# Antibody variants against bacterial sulfurtransferase TusA

Target, sulfurtransferase TusA: MAEKHINARGLQCPGPIVQIFKEAQNCAAGDILCVEVTDQGFKKDIAAWCKKTKNELLSLEEEGGVIKARIKKG

Starting antibody Fv, with heavy (H:) and light (L:) chains each numbered sequentially: VH: QVQLVQSGAEVKKPGASVKVSCKAFGYTFIDFLIHWVRQAPGQGLEWVGWILPLFDMTNYAQKFQGRVTMTRDTSISTAYMELSRLRSDDTAVYYCARSEIQIQPLDIWGQGTMVTVSS VL: DIQMTQSPSSVSASVGDRVTIACRASESVFTRLNWYQQRPGKAPQLLIYAASTLQSGVPSRFSGSGSGTDFTLTINSLQPEDFATYYCQQHNKYPHTFGGGTKLEIK

Predicted starting complex, target first:
């Protein structure tokens, strides 16, 4: 199981979701995508997107204005 | 060669709905946002929302939430905006405009669709 | 909502003049600020994005500057075809908002 790190800071919705989608195309099932985002709209959007695309949102934390999400590729 | 072409002018009565189309040419339709912006006669510009055709994902200005629906048909590279429960202050030219997802400049605009709401 | 205040609301100037239009945001929009030109009866056209980046095909007499809350559009050596209304637009937060516009009249 590999971890892939994505810096999506400064990108606006829907930019971070599109970047996650593109990187996930290069991941194997079970790989972890670790993404950093600063757009607050991401919190709602990522949960809905993961459910729709059958990826698992493992954690969603915020520290110092940076949202950190961990997503397990399904 | 890149262009957006909108449907023709509409005259509606209060309480009706209108659906405006925006057909894209010369670029990969699903990779760009389509924004809708309106302009009442003699007034400035007002952002209504956008659609990302790739995921059928939308974002509406709160003012229009519950009255506006943005959709698309990727097979014909066309975006739509439907506005319901029309009232006279919805009279405006409605523009569609394209942007890249990141910086989001509105770099290509449709010609505009006049929607007139009168009794 | 982020309020965008443009000044002046209108200006008259002569061909060859330098014109500066101001746009102020009610909170920081960083450089997420675009400028548009709208000629009478036409759709808006993009002039400048990211506060200071000139769109391809736009004459070099147009320039933009600023970041945060205070932005300016400058037209050096005004031409007759610059008769139009100019709008700033922020896209830092939803809803995206435009300034009220500045109508430029050529004397």

None of these antibodies has been made or assayed, so every structure and binding outcome is a prediction.

## 1. H:L33Y

H:L33, in CDR-H1, rests against target P14. Is the H:L33Y candidate worth pursuing for binding?

Result: No, it is predicted to bind far worse, and the starting design remains the baseline. No reliable bound arrangement emerges, so there are no new contacts to inspect. The tyrosine ring may be too large for the space beside P14.

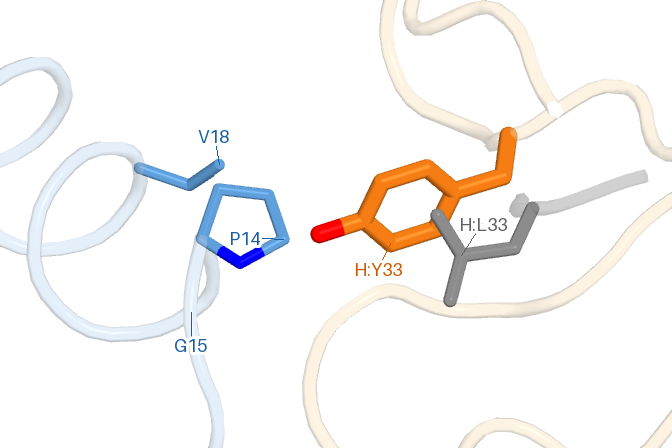
H:L33Y is shown with the old side chain in gray, the new one in orange, and target P14, G15 and V18 in blue. In every panel, a dashed line is a polar contact in that particular model; a bond that most other predictions lack is treated as absent in the text.

## 2. L:Y94F

L:Y94, in CDR-L3, hydrogen-bonds to the backbone of target C13. Does removing its hydroxyl with L:Y94F help or hurt?

Result: Neither, by prediction, so the baseline stands. Phenylalanine lies against C13 without the hydrogen bond. Elsewhere, H:F55 trades target V18 for I17, and H:M57 loses target P14. The hydroxyl appears to add little overall.

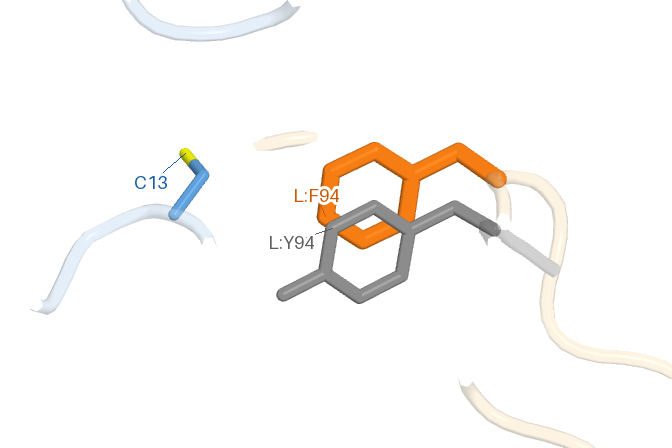
L:Y94F is shown beside target C13.

## 3. L:R32L

L:R32, in CDR-L1, hydrogen-bonds to the backbone of target G10 and leans on Q12. Is the L:R32L candidate a poorer binder than the baseline?

Result: No, it is modelled as an equivalent binder, and it is not adopted. Leucine makes no lasting contact with the target, and H:F55 loses target V18. The arginine's contacts seem dispensable.

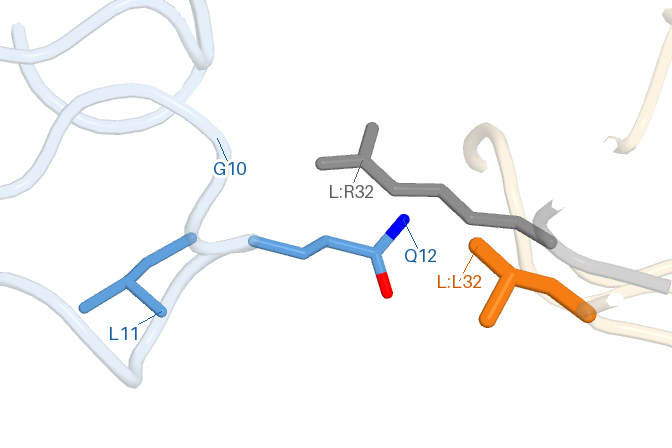
L:R32L is shown with target G10, L11 and Q12.

## 4. H:I101N

H:I101, in CDR-H3, sits against target P14 and V18. Does the H:I101N candidate bind more tightly than the baseline?

Result: No, it is predicted to bind far less tightly, and isoleucine stays. The complex cannot be modelled with confidence. A plausible cause is that a polar amide gives up water at this nonpolar patch and finds no hydrogen-bonding partner in return.

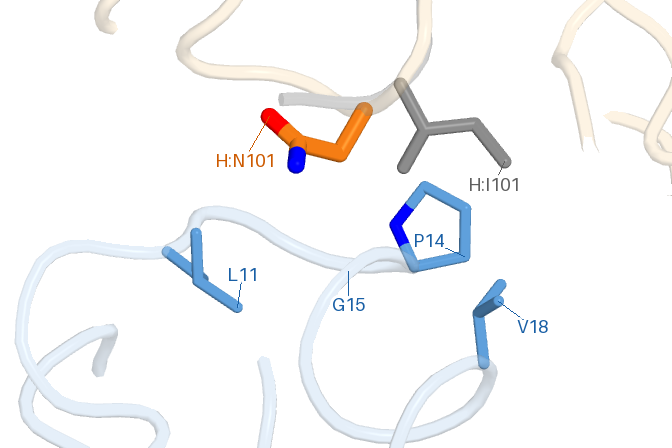
H:I101N is shown with target L11, P14, G15 and V18.

## 5. H:M57V

H:M57, in CDR-H2, touches target P14 and D45. What happens to affinity when H:M57V is introduced?

Result: Predicted affinity falls, so methionine is retained. Valine has no consistent target contact, and target Q12 loses both its packing with L:R32 and a hydrogen bond to L:H91. The short, branched side chain probably lacks methionine's reach.

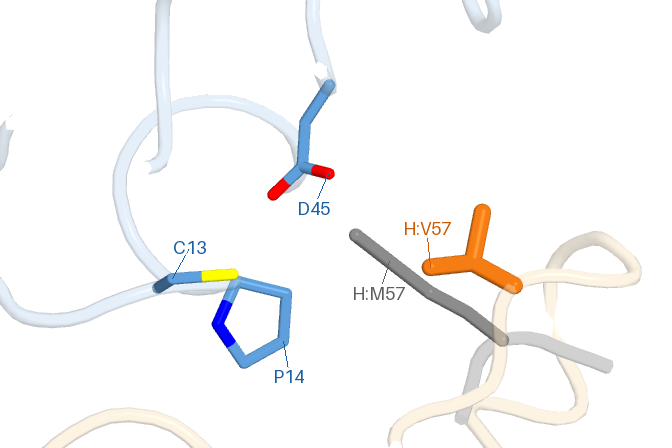
H:M57V is shown with target C13, P14 and D45.

## 6. L:N92L

L:N92, in CDR-L3, hydrogen-bonds through its backbone to target Q12. Is the L:N92L candidate worth pursuing?

Result: Not for binding, which is computed to be unchanged, so the baseline stands. Leucine keeps the bond, as expected for a main-chain interaction. Target Q12 loses its packing with L:R32 and a hydrogen bond to L:H91, perhaps offset by new contacts of L:Y94 with Q12 and H:F55 with target I17.

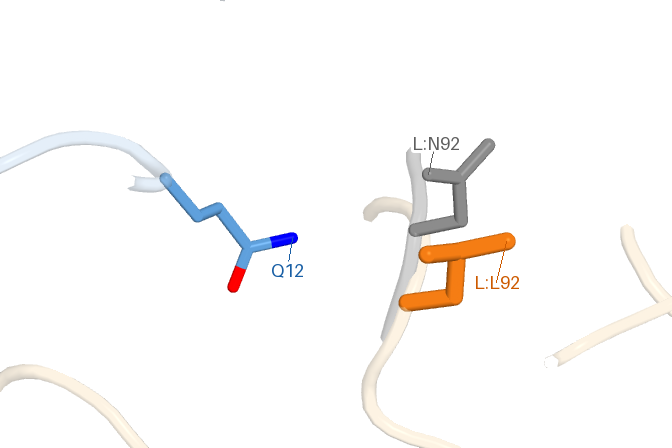
L:N92L is shown beside target Q12.

## 7. L:Y94R

L:Y94 still donates its hydrogen bond to the backbone of target C13. Does L:Y94R help or hurt?

Result: It helps predicted binding, and this candidate becomes the baseline. Arginine forms a salt bridge with target D45, and H:F55 gains contact with target I17. A side chain able to carry positive charge may suit this acidic neighborhood, although the gain need not come from the salt bridge itself.

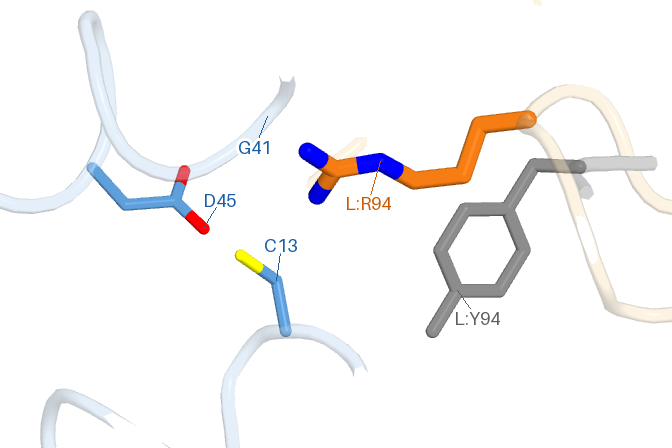
L:Y94R is shown with target C13, G41 and D45.

## 8. H:F55E

In the new baseline, H:F55 of CDR-H2 lies against I17, F21 and W49 on the target's helices. Is the H:F55E candidate a poorer binder?

Result: Yes, it is predicted to be poorer and is set aside. Glutamate touches F21 and W49, hydrogen-bonds to W49, and bonds through its backbone to target K52, while H:L52 picks up target V18. Contact with I17 is lost, however. The added bonds probably cannot repay the cost of placing a charge on a hydrophobic surface.

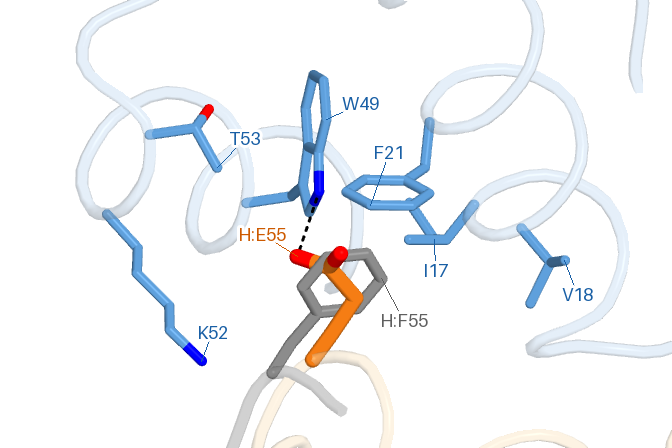
H:F55E is shown with target I17, F21, W49 and K52.

## 9. L:R32K

L:R32 contacts target Q12 and hydrogen-bonds to the G10 backbone. Does the L:R32K candidate, which keeps the positive charge, bind more tightly than the baseline?

Result: No, it is expected to bind about as tightly, and arginine stays. Lysine only grazes Q12 and makes no bond to G10. Together with the leucine candidate, this suggests that neither that bond nor the charge matters much.

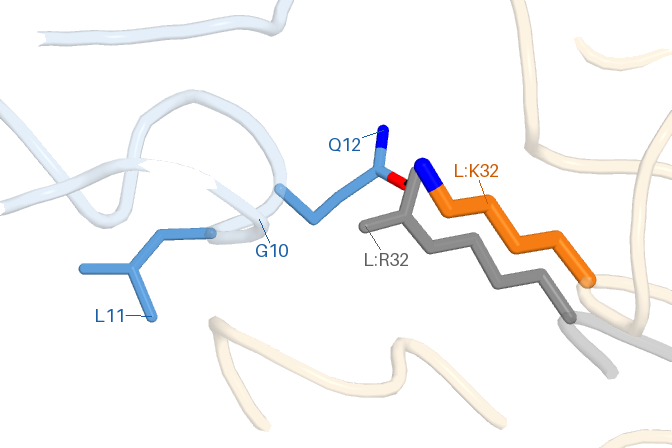
L:R32K is shown with target G10, L11 and Q12.

## 10. H:F55I

The ring of H:F55 meets target I17, F21 and W49. What happens to affinity with H:F55I?

Result: Computed affinity rises, and the mutation joins L:Y94R in the baseline. Isoleucine keeps I17 and F21, gives up W49, and hydrogen-bonds through its backbone to target K52. Glutamate makes that backbone bond too, so the likelier explanation is a compact hydrophobic side chain that fits better than the ring.

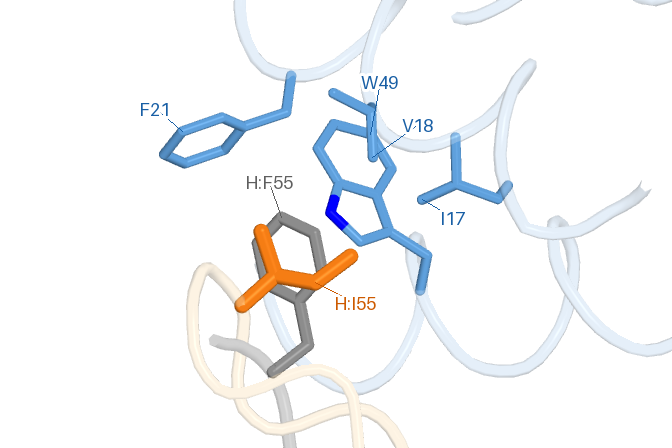
H:F55I is shown with target I17, V18, F21 and W49.

## 11. H:P105A

H:P105, in CDR-H3, has no persistent contact with the target. Is the H:P105A candidate worth pursuing for binding?

Result: Yes, it is predicted to bind better, and the mutation is carried into the baseline. Alanine makes no persistent contact either, so direct contacts do not explain the gain. Releasing proline's backbone constraint might let the loop settle more favorably.

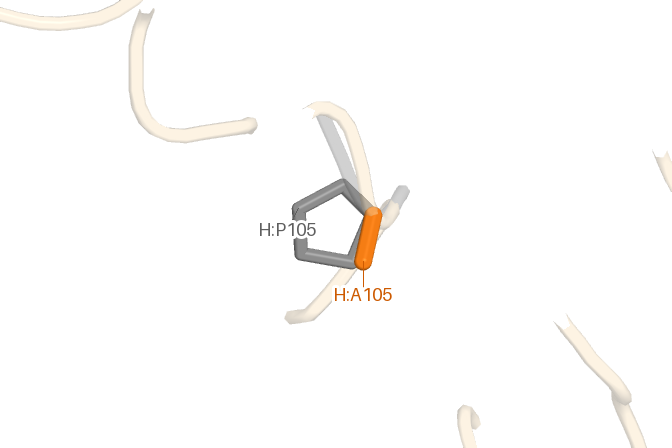
H:P105A is shown with no target residue near enough to draw.

## 12. H:Q102D

H:Q102, in CDR-H3, touches target L11 and hydrogen-bonds to the Q12 backbone. Does H:Q102D help or hurt?

Result: Neither, in the prediction, and glutamine is kept. Aspartate only brushes target L11, Q12 and G15, and the hydrogen bond disappears. Glutamine's contacts may be worth little more than the interactions with water that they replace.

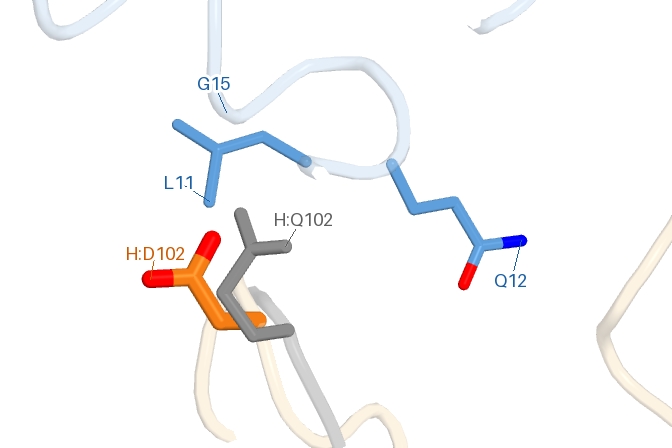
H:Q102D is shown with target L11, Q12 and G15.

## 13. L:R94Y

L:R94 pairs with target D45. Is the L:R94Y candidate, which restores the starting residue, a poorer binder than the baseline?

Result: Yes, it is modelled as a poorer binder, so arginine remains. Tyrosine regains the hydrogen bond to the target C13 backbone in place of the salt bridge. The preference for arginine thus persists alongside both heavy-chain mutations, plausibly because it better complements the surroundings of D45.

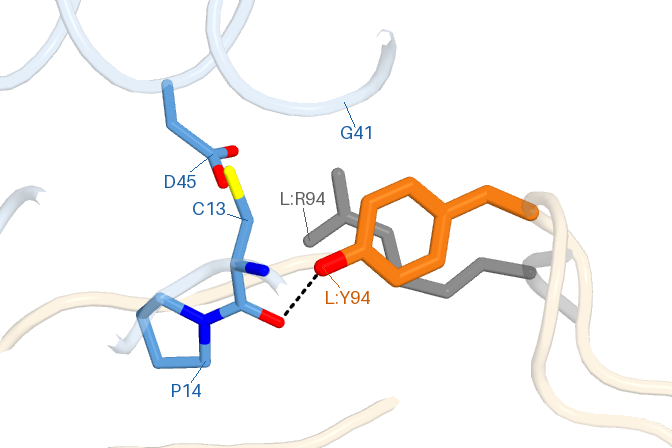
L:R94Y is shown with target C13, P14, G41 and D45.

## 14. H:F32Y

H:F32, in CDR-H1, does not consistently touch the target. Does the H:F32Y candidate bind more tightly than the baseline?

Result: No, predicted binding is about as tight, and the baseline stands. Tyrosine likewise makes no regular contact, so its hydroxyl presumably has no target partner within reach.

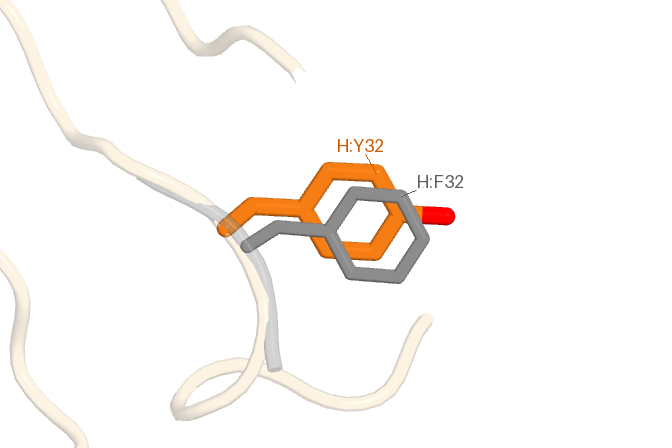
H:F32Y is shown with no target residue close enough to include.

## 15. L:R94H

In the baseline, L:R94 forms a salt bridge with target D45. What happens to affinity when L:R94H is introduced?

Result: Predicted affinity holds steady, and arginine is kept. Histidine rests on target C13 without the salt bridge, H:W50 gains contact with C13, and the L:N92 backbone bonds to target Q12. These additions may compensate, which suggests that the salt bridge is only one way to satisfy this position.

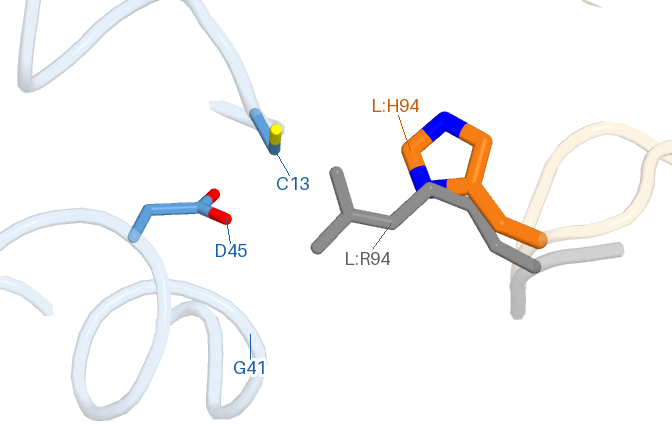
L:R94H is shown with target C13, G41 and D45.

## 16. H:D56N

H:D56, in CDR-H2, engages target K52 through both a backbone hydrogen bond and a salt bridge. Is the H:D56N candidate worth pursuing?

Result: Not for binding, where no real change is predicted, so aspartate stays. Asparagine keeps the backbone bond and loses the charge pairing. That salt bridge seems to add little, as is common when water screens the charges.

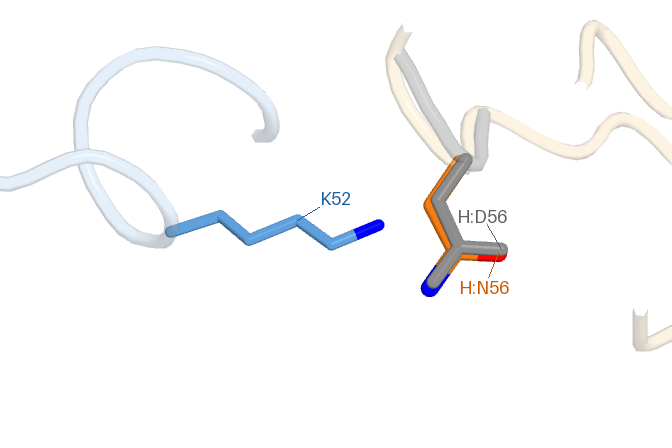
H:D56N is shown beside target K52.

## 17. H:I101L

In the current baseline, H:I101 rests on target P14. Does H:I101L help or hurt?

Result: Neither, as modelled, and the baseline is unchanged. Leucine contacts target V18 instead of P14. Set against the asparagine candidate, this suggests that hydrophobic character matters more here than exact branching.

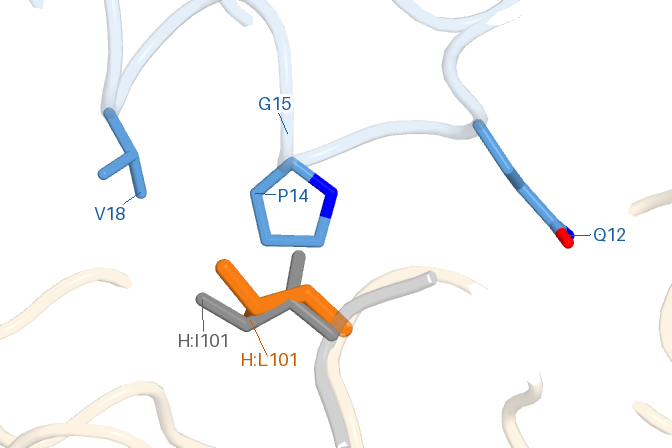
H:I101L is shown with target Q12, P14, G15 and V18.

## What TusA asks of a binder

The best design in the series carries L:Y94R, H:F55I and H:P105A. It has a confidently modelled interface and is predicted to bind far better than the start.

Its sequence: VH: QVQLVQSGAEVKKPGASVKVSCKAFGYTFIDFLIHWVRQAPGQGLEWVGWILPLIDMTNYAQKFQGRVTMTRDTSISTAYMELSRLRSDDTAVYYCARSEIQIQALDIWGQGTMVTVSS VL: DIQMTQSPSSVSASVGDRVTIACRASESVFTRLNWYQQRPGKAPQLLIYAASTLQSGVPSRFSGSGSGTDFTLTINSLQPEDFATYYCQQHNKRPHTFGGGTKLEIK

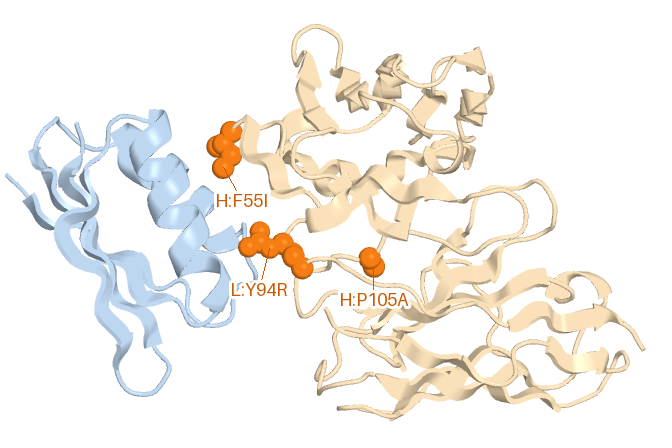
The whole complex is shown with the target in pale blue, the binder in pale orange, and the side chains changed by L:Y94R, H:F55I and H:P105A as orange spheres.

The predictions favor a hydrophobic enclosure for target P14, supplied by H:L33, H:W50, H:L52 and H:I101, with leucine also acceptable at H:101. Against target I17 and F21, they prefer isoleucine to phenylalanine at H:55. At H:57 they favor the reach of methionine, which touches target I17 and D45 in this design. Alanine is preferred to proline at H:105, possibly through an effect on loop shape.

Near target D45, the predictions favor arginine over tyrosine at L:94, with histidine about as good as arginine. H:Q104 and L:H91 hydrogen-bond to the target loop at C13 and Q12 respectively, but no candidate tests their importance. The substitutions tried at L:32, L:92, H:32, H:56 and H:102 leave predicted binding about the same, even where a hydrogen bond or salt bridge is lost.

The predictions weigh most heavily against a bulky tyrosine at H:33 and a polar asparagine at H:101. They also disfavor a charged glutamate at H:55 and a short valine at H:57.